The starting design was a nanobody (VHH) of 125 residues, set against a molybdopterin synthase sulfur carrier subunit from a Pseudomonadota bacterium. Every structure described here was computed, and every verdict on binding comes from a prediction rather than a measurement.

Target sequence: MMGKVNVRFFANLKDLAGTDSLDFEIKDNMTVKEFVSKLLNELPALKAMMEQRRVFISINQEMAQNDDIIKDGDEIGLLPPFSGG

Starting nanobody: QVQLVESGGGSVQAGGSLRLSCAASGSGLDFSTVGWFRQAPGKEREGVAALLIEYGITYYANSVKGRFTVSLDNAKNTVYLQMNSLKPEDTALYYCAAADKDSELGVEEEDFAYWGQGTQVTVSA

In silico complex, binder last:
Amino acid sequence: MMGKVNVRFFANLKDLAGTDSLDFEIKDNMTVKEFVSKLLNELPALKAMMEQRRVFISINQEMAQNDDIIKDGDEIGLLPPFSGG
Amino acid sequence: QVQLVESGGGSVQAGGSLRLSCAASGSGLDFSTVGWFRQAPGKEREGVAALLIEYGITYYANSVKGRFTVSLDNAKNTVYLQMNSLKPEDTALYYCAAADKDSELGVEEEDFAYWGQGTQVTVSA
């Protein structure tokens, strides 16, 4: 069964993604790691940046780990490595 | 100079609650991250909770998820840790910490530049 999440891009990541947010289809038991890989295949400018710099992932405004499971209706945040700066 | 002062520690029975406060004072109170660490007797200091201020993103150690809540009152320059459903294993010296605005974001001990002196929390069975 498939679900959907809302992906929000913070700071300069909005420009690389070309949008502030987007809806993204997910599968059952999709990990954060799998989600990031799939998302970046659709966003080449962001992929190139993440090869140079770490980007943090949040689920519903809480920091997430690679093995965390993404669920239908979650808000997924992508955050640059530096605050304000 | 930045100064962090914790308060709100004390003794409580298991299942109880405490709220820790960390008041920040001095010049240059522009932090990227604020957080809480703890050190139990004979153990290494470990991260408990943190708040990435600009983004409103929280971090919690797995051992405290669902029981502890970190928050910030910008008007008072005060960080809080609400600790519910306390267990004897939460007994520790709790430290407030803050990271410089320009530092790389993280929640590990080395990511924080400023530290308080700690406040003791003791949870009896």

Residues are numbered sequentially along each chain, without an antibody numbering scheme. The nanobody sat on the target mainly through CDR2 and CDR3. In CDR2, Tyr55 lay against target Phe10 and Leu79, while Ile57 nestled among target Ser58, Gln61, Glu62, Met63 and Leu79. Binder Thr58 paired its backbone with those of target Gln61 and Met63. In CDR3, Leu105 covered target Phe56, Pro81, Phe82 and Ser83 and hydrogen-bonded to Pro81, backbone to backbone.

Each candidate was built from and compared with the parent, the best design up to that point. All mutations were in the binder.

## Candidate 1

Applied to the parent, Ser32→Leu/Gly56→Tyr/Leu105→Trp was predicted to disfavor binding. Leu32 in CDR1 reached target Phe82, and the backbone of Tyr56 bonded to target Gln61. Trp105 kept target Phe56 and Phe82 and added Met63, but gave up Ser83 and both the packing and the hydrogen bond at Pro81. Losing that anchor may have outweighed the gains.

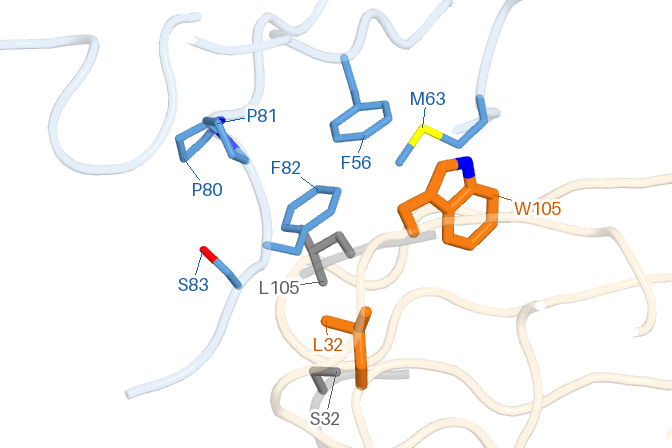
Leu105→Trp and Ser32→Leu near target Phe56, Met63, Pro81 and Phe82, with old side chains gray, new ones orange and target residues blue. Dashes in these pictures mark polar contacts in a single prediction; the description keeps to bonds found in a majority of the models.

## Candidate 2

Next to the parent, the Gly28→Ile/Thr33→Ala/Glu54→Arg variant was predicted to bind far worse, and no reliable complex emerged. The two CDR1 positions had made no lasting contact, whereas Glu54 had bonded to the backbone of target Gly84. Arginine could not replace a carboxylate as a hydrogen-bond acceptor, although altered CDR1 shape was also a possible cause.

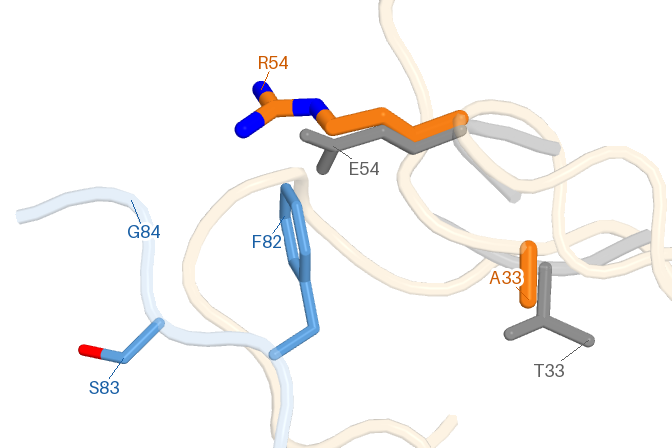
Glu54→Arg and Thr33→Ala beside target Phe82, Ser83 and Gly84.

## Candidate 3

When Tyr55→Arg/Lys101→His was introduced into the parent, modelled binding was greatly weakened, leaving the placement uncertain. Lys101 in CDR3 had only grazed target Ser83 and Gly84. Tyr55 had both covered target Phe10 and Leu79 and bonded to the Phe82 backbone, so a flexible, charged side chain on that nonpolar patch was the likelier problem.

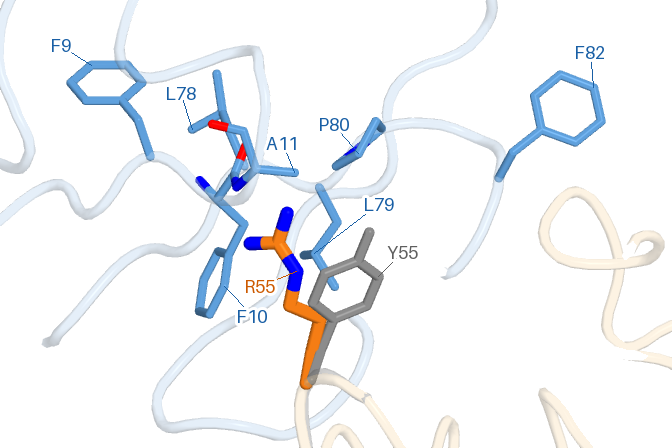
Tyr55→Arg, laid onto the parent's pose, near target Phe10, Leu79, Pro80 and Phe82.

## Candidate 4

Tyr55→Trp/Gly56→Leu/Ile57→Tyr strongly disfavored binding in the prediction, which found no convincing arrangement. Three consecutive CDR2 residues grew at once. Tyr55 and Ile57 had already rested against target Leu79 and its neighbors, so larger rings may have crowded the site, while the loop also lost the flexibility of glycine.

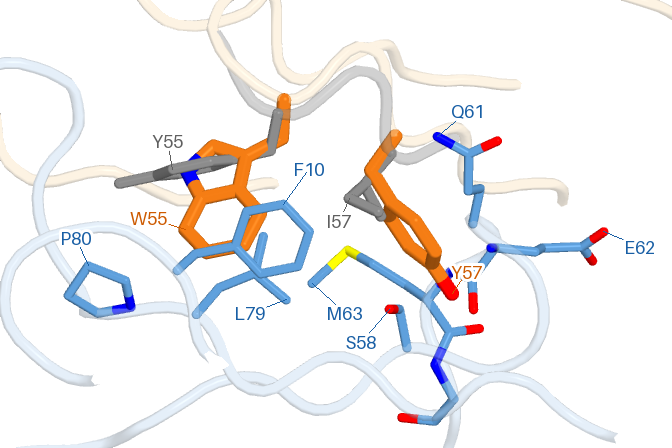
Tyr55→Trp and Ile57→Tyr, laid onto the parent's pose, among target Phe10, Ser58, Gln61, Met63 and Leu79.

## Candidate 5

Compared with the parent, the Ser32→Leu/Tyr55→Ile/Glu104→Lys variant was expected to bind much worse and could not be placed with confidence. Isoleucine kept position 55 hydrophobic but offered neither a flat ring for target Phe10 nor a hydroxyl. Lys104 reversed the charge of a CDR3 residue that had leaned on target Phe82. Either change could have contributed.

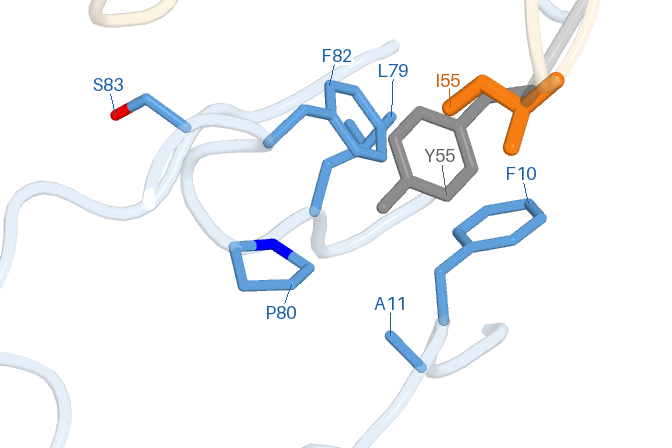
Tyr55→Ile near target Phe10, Leu79, Pro80 and Phe82.

## Candidate 6

With Leu52→Glu/Tyr55→Pro in the parent, computed binding fell sharply, and no dependable pose remained. Leu52 had touched target Met63, whose nonpolar side chain would poorly compensate a buried carboxylate. Proline removed the tyrosine ring and restricted the CDR2 backbone as well.

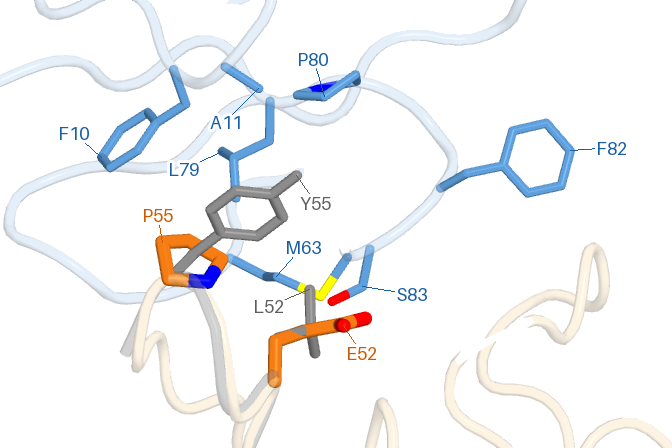
Tyr55→Pro and Leu52→Glu, laid onto the parent's pose, near target Phe10, Met63 and Leu79.

## Candidate 7

Applied to the parent, Glu54→Tyr/Lys101→Leu/Gly106→Tyr disfavored predicted binding. Tyr106 gained packing against target Arg54 and Phe56, and Leu101 stayed as marginal as the lysine. However, Tyr54 lost the glutamate's bond to target Gly84, and binder Leu105 lost its backbone bond to target Pro81. The added aromatic contact apparently did not repay those losses.

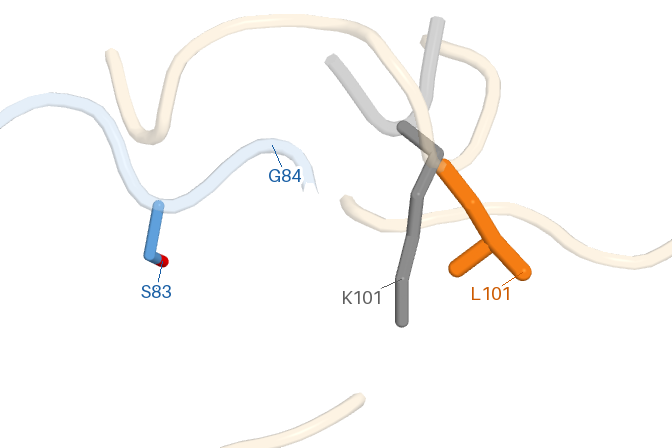
Lys101→Leu beside target Ser83 and Gly84.

## Candidate 8

Against the parent, the Ser32→Asp/Leu105→Phe variant was predicted to bind far worse, with no trustworthy placement. Ser32 had only brushed target Ser83, and aspartate added negative charge near the target's carboxy-terminal tail. Phenylalanine put a rigid ring where leucine had fitted between target Phe56 and Phe82. Their effects could not be separated.

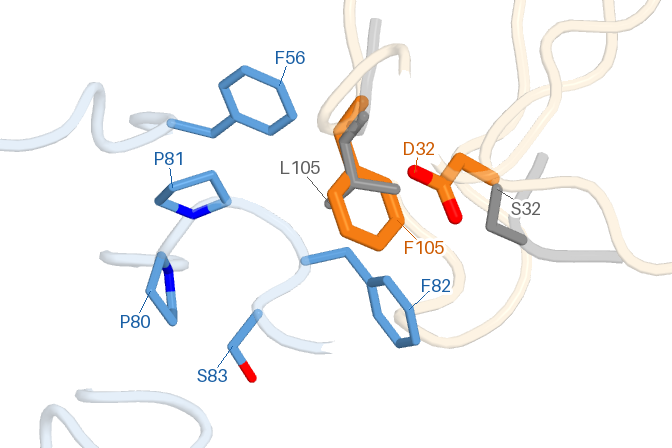
Leu105→Phe and Ser32→Asp near target Phe56, Pro81, Phe82 and Ser83.

## Candidate 9

When Leu52→Ala/Tyr55→Asn/Asp102→Glu was introduced, modelled binding was severely weakened and the complex was poorly defined. The change at 102 was conservative, at a CDR3 position that scarcely met target Phe82. The other two shortened side chains that had covered target Met63, Phe10 and Leu79, probably leaving too little nonpolar surface to bury.

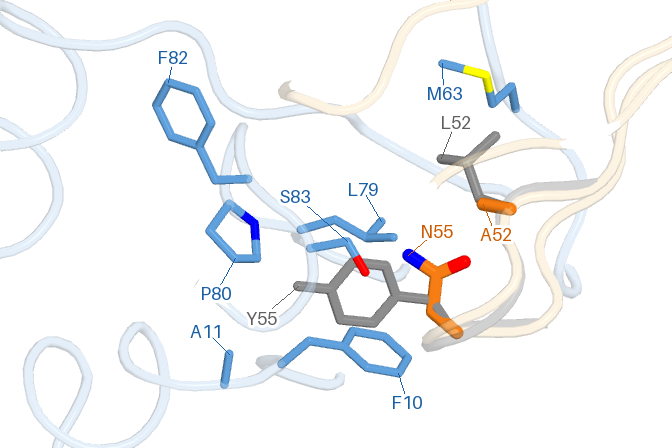
Tyr55→Asn and Leu52→Ala, laid onto the parent's pose, near target Phe10, Met63 and Leu79.

## Candidate 10

Ser32→His/Lys101→Ile/Leu105→Asn was computed to disfavor binding heavily, and it yielded no reliable pose. Positions 32 and 101 had been peripheral. Asparagine resembled leucine in size, but its polar amide seemed a poor partner for target Phe56, Pro81 and Phe82.

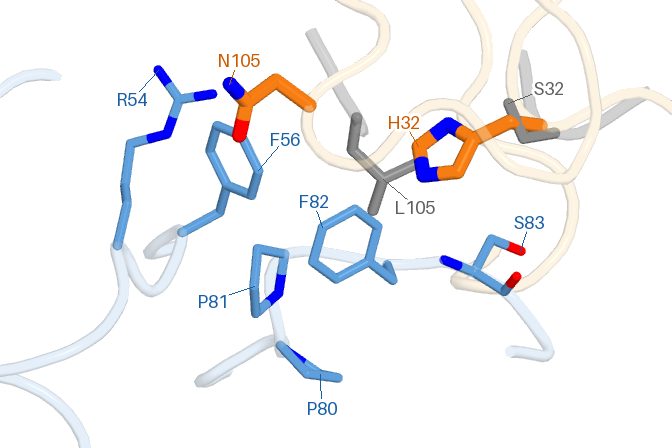
Leu105→Asn and Ser32→His, laid onto the parent's pose, near target Phe56, Pro81, Phe82 and Ser83.

## Candidate 11

Next to the parent, the Ile53→Val/Ile57→Val/Thr58→Phe variant was predicted to bind better, and it became the new parent. Position 53 stayed clear of the target, and Val57 retained all of isoleucine's partners. Phe58 kept the backbone pairing with target Gln61 and Met63, though it lost threonine's additional bond to Gln61. The backbone of binder Gly56 now bonded to that residue. The smaller valine may have let CDR2 settle more closely, but no mutation was tested alone.

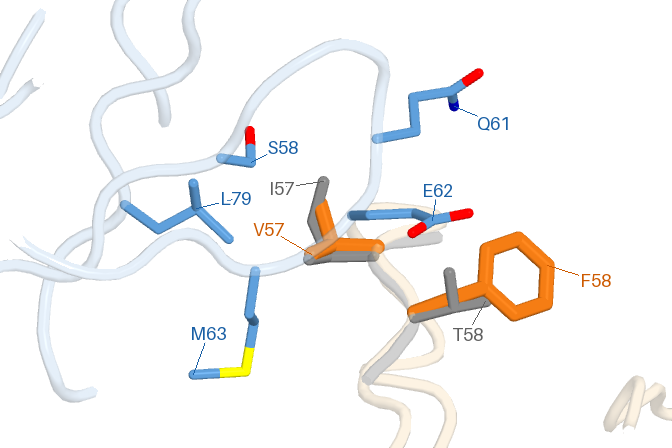
Ile57→Val and Thr58→Phe against target Ser58, Gln61, Glu62, Met63 and Leu79.

## Candidate 12

When Tyr55→His/Leu105→Arg was introduced into this parent, predicted binding was greatly weakened and no credible complex formed. Tyr55 had been lying against target Phe10, Leu79, Pro80 and Ser83. Leu105 had packed against target Pro81 and Phe82, with backbone bonds to Pro81 and Arg54. Both mutations put more polar groups on largely nonpolar surfaces, and the new arginine may also have been repelled by target Arg54.

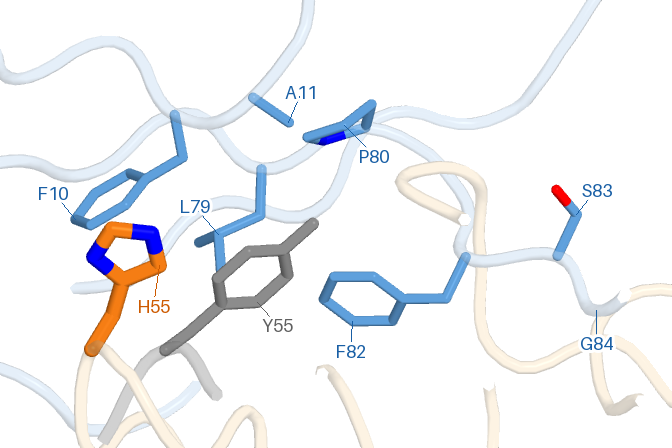
Tyr55→His near target Phe10, Leu79, Pro80 and Ser83.

## Candidate 13

Applied to the parent, Phe58→His/Leu105→Phe was expected to disfavor binding. His58 preserved the backbone pairing and added a bond to the target Gln61 backbone. Phe105 held on to target Pro81 and Phe82 and picked up Phe56 and Ser83, but lost the backbone bond to target Arg54. Beyond that loss, the contacts did little to explain the decline.

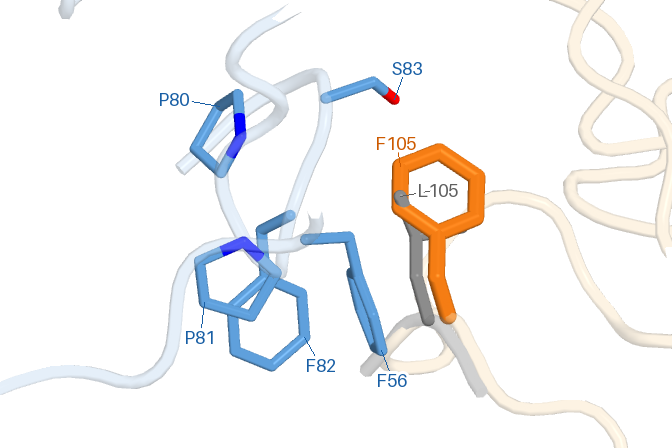
Leu105→Phe among target Phe56, Pro81, Phe82 and Ser83.

## Candidate 14

The Ser32→Leu/Phe58→Ser variant was predicted to bind about as well as the parent, which was retained. Leu32 made no lasting contact, and Ser58 kept the backbone pairing with target Gln61 and Met63. Binder Leu105 gained target Leu79, while the Gly56 bond to target Gln61 and a salt bridge from binder Glu104 to target Arg54 disappeared. Position 58 therefore seemed to work mainly through its backbone.

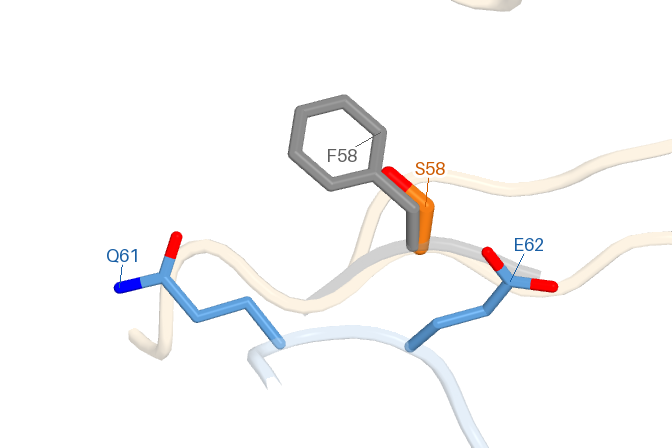
Phe58→Ser beside target Gln61 and Glu62.

## Candidate 15

With Tyr55→Phe/Val57→Ser introduced, computed binding was much weaker than the parent's and the pose became uncertain. Phenylalanine kept the ring that had faced target Phe10 and Leu79 but lacked the hydroxyl. Serine replaced the branched hydrocarbon lodged against target Met63 and Leu79. Since both changed together, the result did not establish that the hydroxyl was essential.

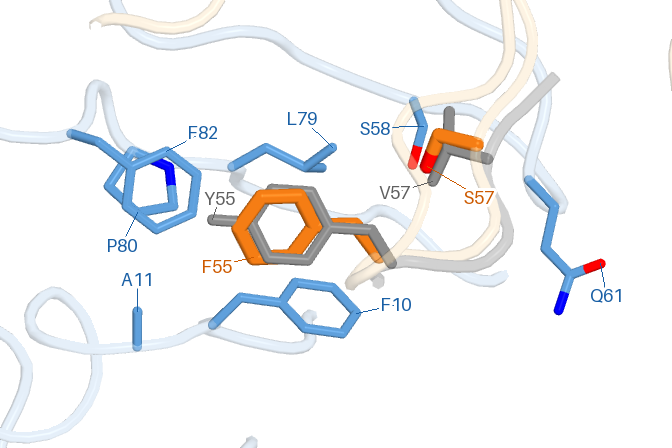
Tyr55→Phe and Val57→Ser near target Phe10, Ser58, Gln61 and Leu79.

## Candidate 16

Applied to the parent, Ser32→Arg/Asp102→Asn was predicted to favor binding, and both mutations were carried forward. Arg32 formed a hydrogen bond with target Ser83, which serine had barely reached. Asn102 remained at the fringe of target Phe82, and the salt bridge from binder Glu104 to target Arg54 was lost. The longer hydrogen-bond donor plausibly helped, as might the reduced negative charge near the target's tail.

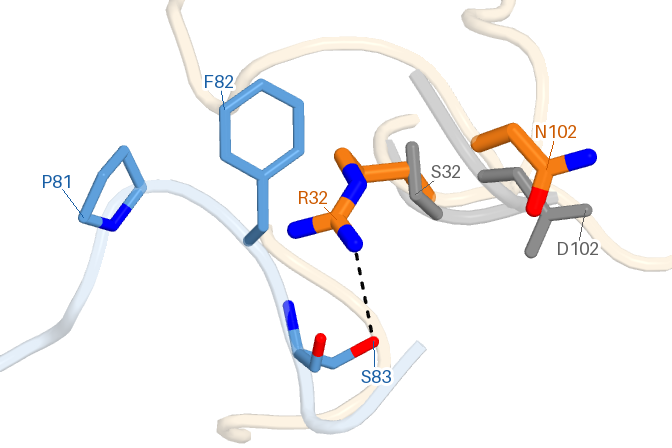
Ser32→Arg and Asp102→Asn near target Pro81, Phe82 and Ser83.

## Candidate 17

Next to the new parent, the Leu52→Tyr/Asn102→Tyr variant was predicted to bind far worse. Tyr52 still touched target Met63, while Tyr102 found no steady partner. Binder Arg32 gained target Phe82 and Leu105 gained target Leu79, but in CDR3 Glu104 left target Pro81 and Val107 left target Met63. The larger rings may have displaced that loop, although these shifts hardly accounted for so large a drop.

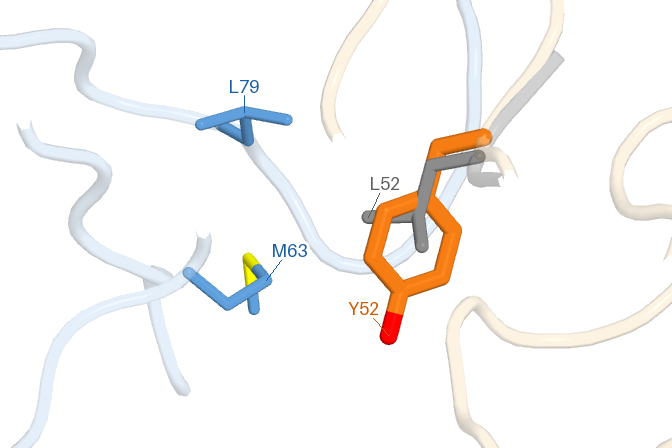
Leu52→Tyr beside target Met63 and Leu79.

## The resulting design

The best design overall was candidate 16, which carried Ser32→Arg/Ile53→Val/Ile57→Val/Thr58→Phe/Asp102→Asn. It was predicted to bind far better than the starting nanobody, with a confidently modelled interface.

Final nanobody: QVQLVESGGGSVQAGGSLRLSCAASGSGLDFRTVGWFRQAPGKEREGVAALLVEYGVFYYANSVKGRFTVSLDNAKNTVYLQMNSLKPEDTALYYCAAADKNSELGVEEEDFAYWGQGTQVTVSA

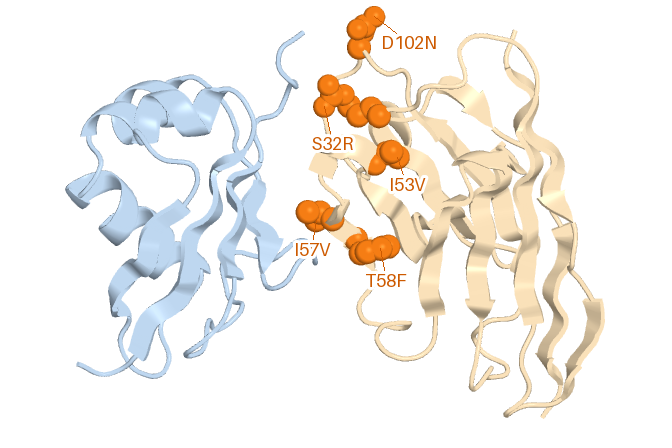
The whole final complex, with the target pale blue, the binder pale orange and side chains that differ from the start as orange spheres.

## What the target wanted

The predictions favored compact hydrophobic side chains on a largely nonpolar face, secured by backbone hydrogen bonds. In CDR2, binder Tyr55 covered target Phe10 and Leu79 and, in the final design, bonded to the Pro80 backbone. Every candidate that replaced it fared far worse, though always alongside other mutations. Position 57 suited a small branched residue such as valine. Position 58 accepted different side chains while its backbone paired with target Gln61 and Met63, and binder Gly56 added a backbone bond to Gln61. Binder Leu52, Tyr59 and Val107 gathered around target Met63.

In CDR3, the predictions favored leucine at 105, packed against target Phe56 and Pro81 and bonded to the Pro81 backbone, with binder Glu104 resting on target Pro81 and Phe82. At the rim, they favored polar partners for target Ser83, supplied by binder Arg32 and Glu54.

The combinations to avoid were those with polar or charged replacements at binder positions 52, 55, 57 or 105, larger rings at those same positions, or loss of Glu54. New aromatic contacts brought no predicted benefit when the backbone bond to target Pro81 was lost with them.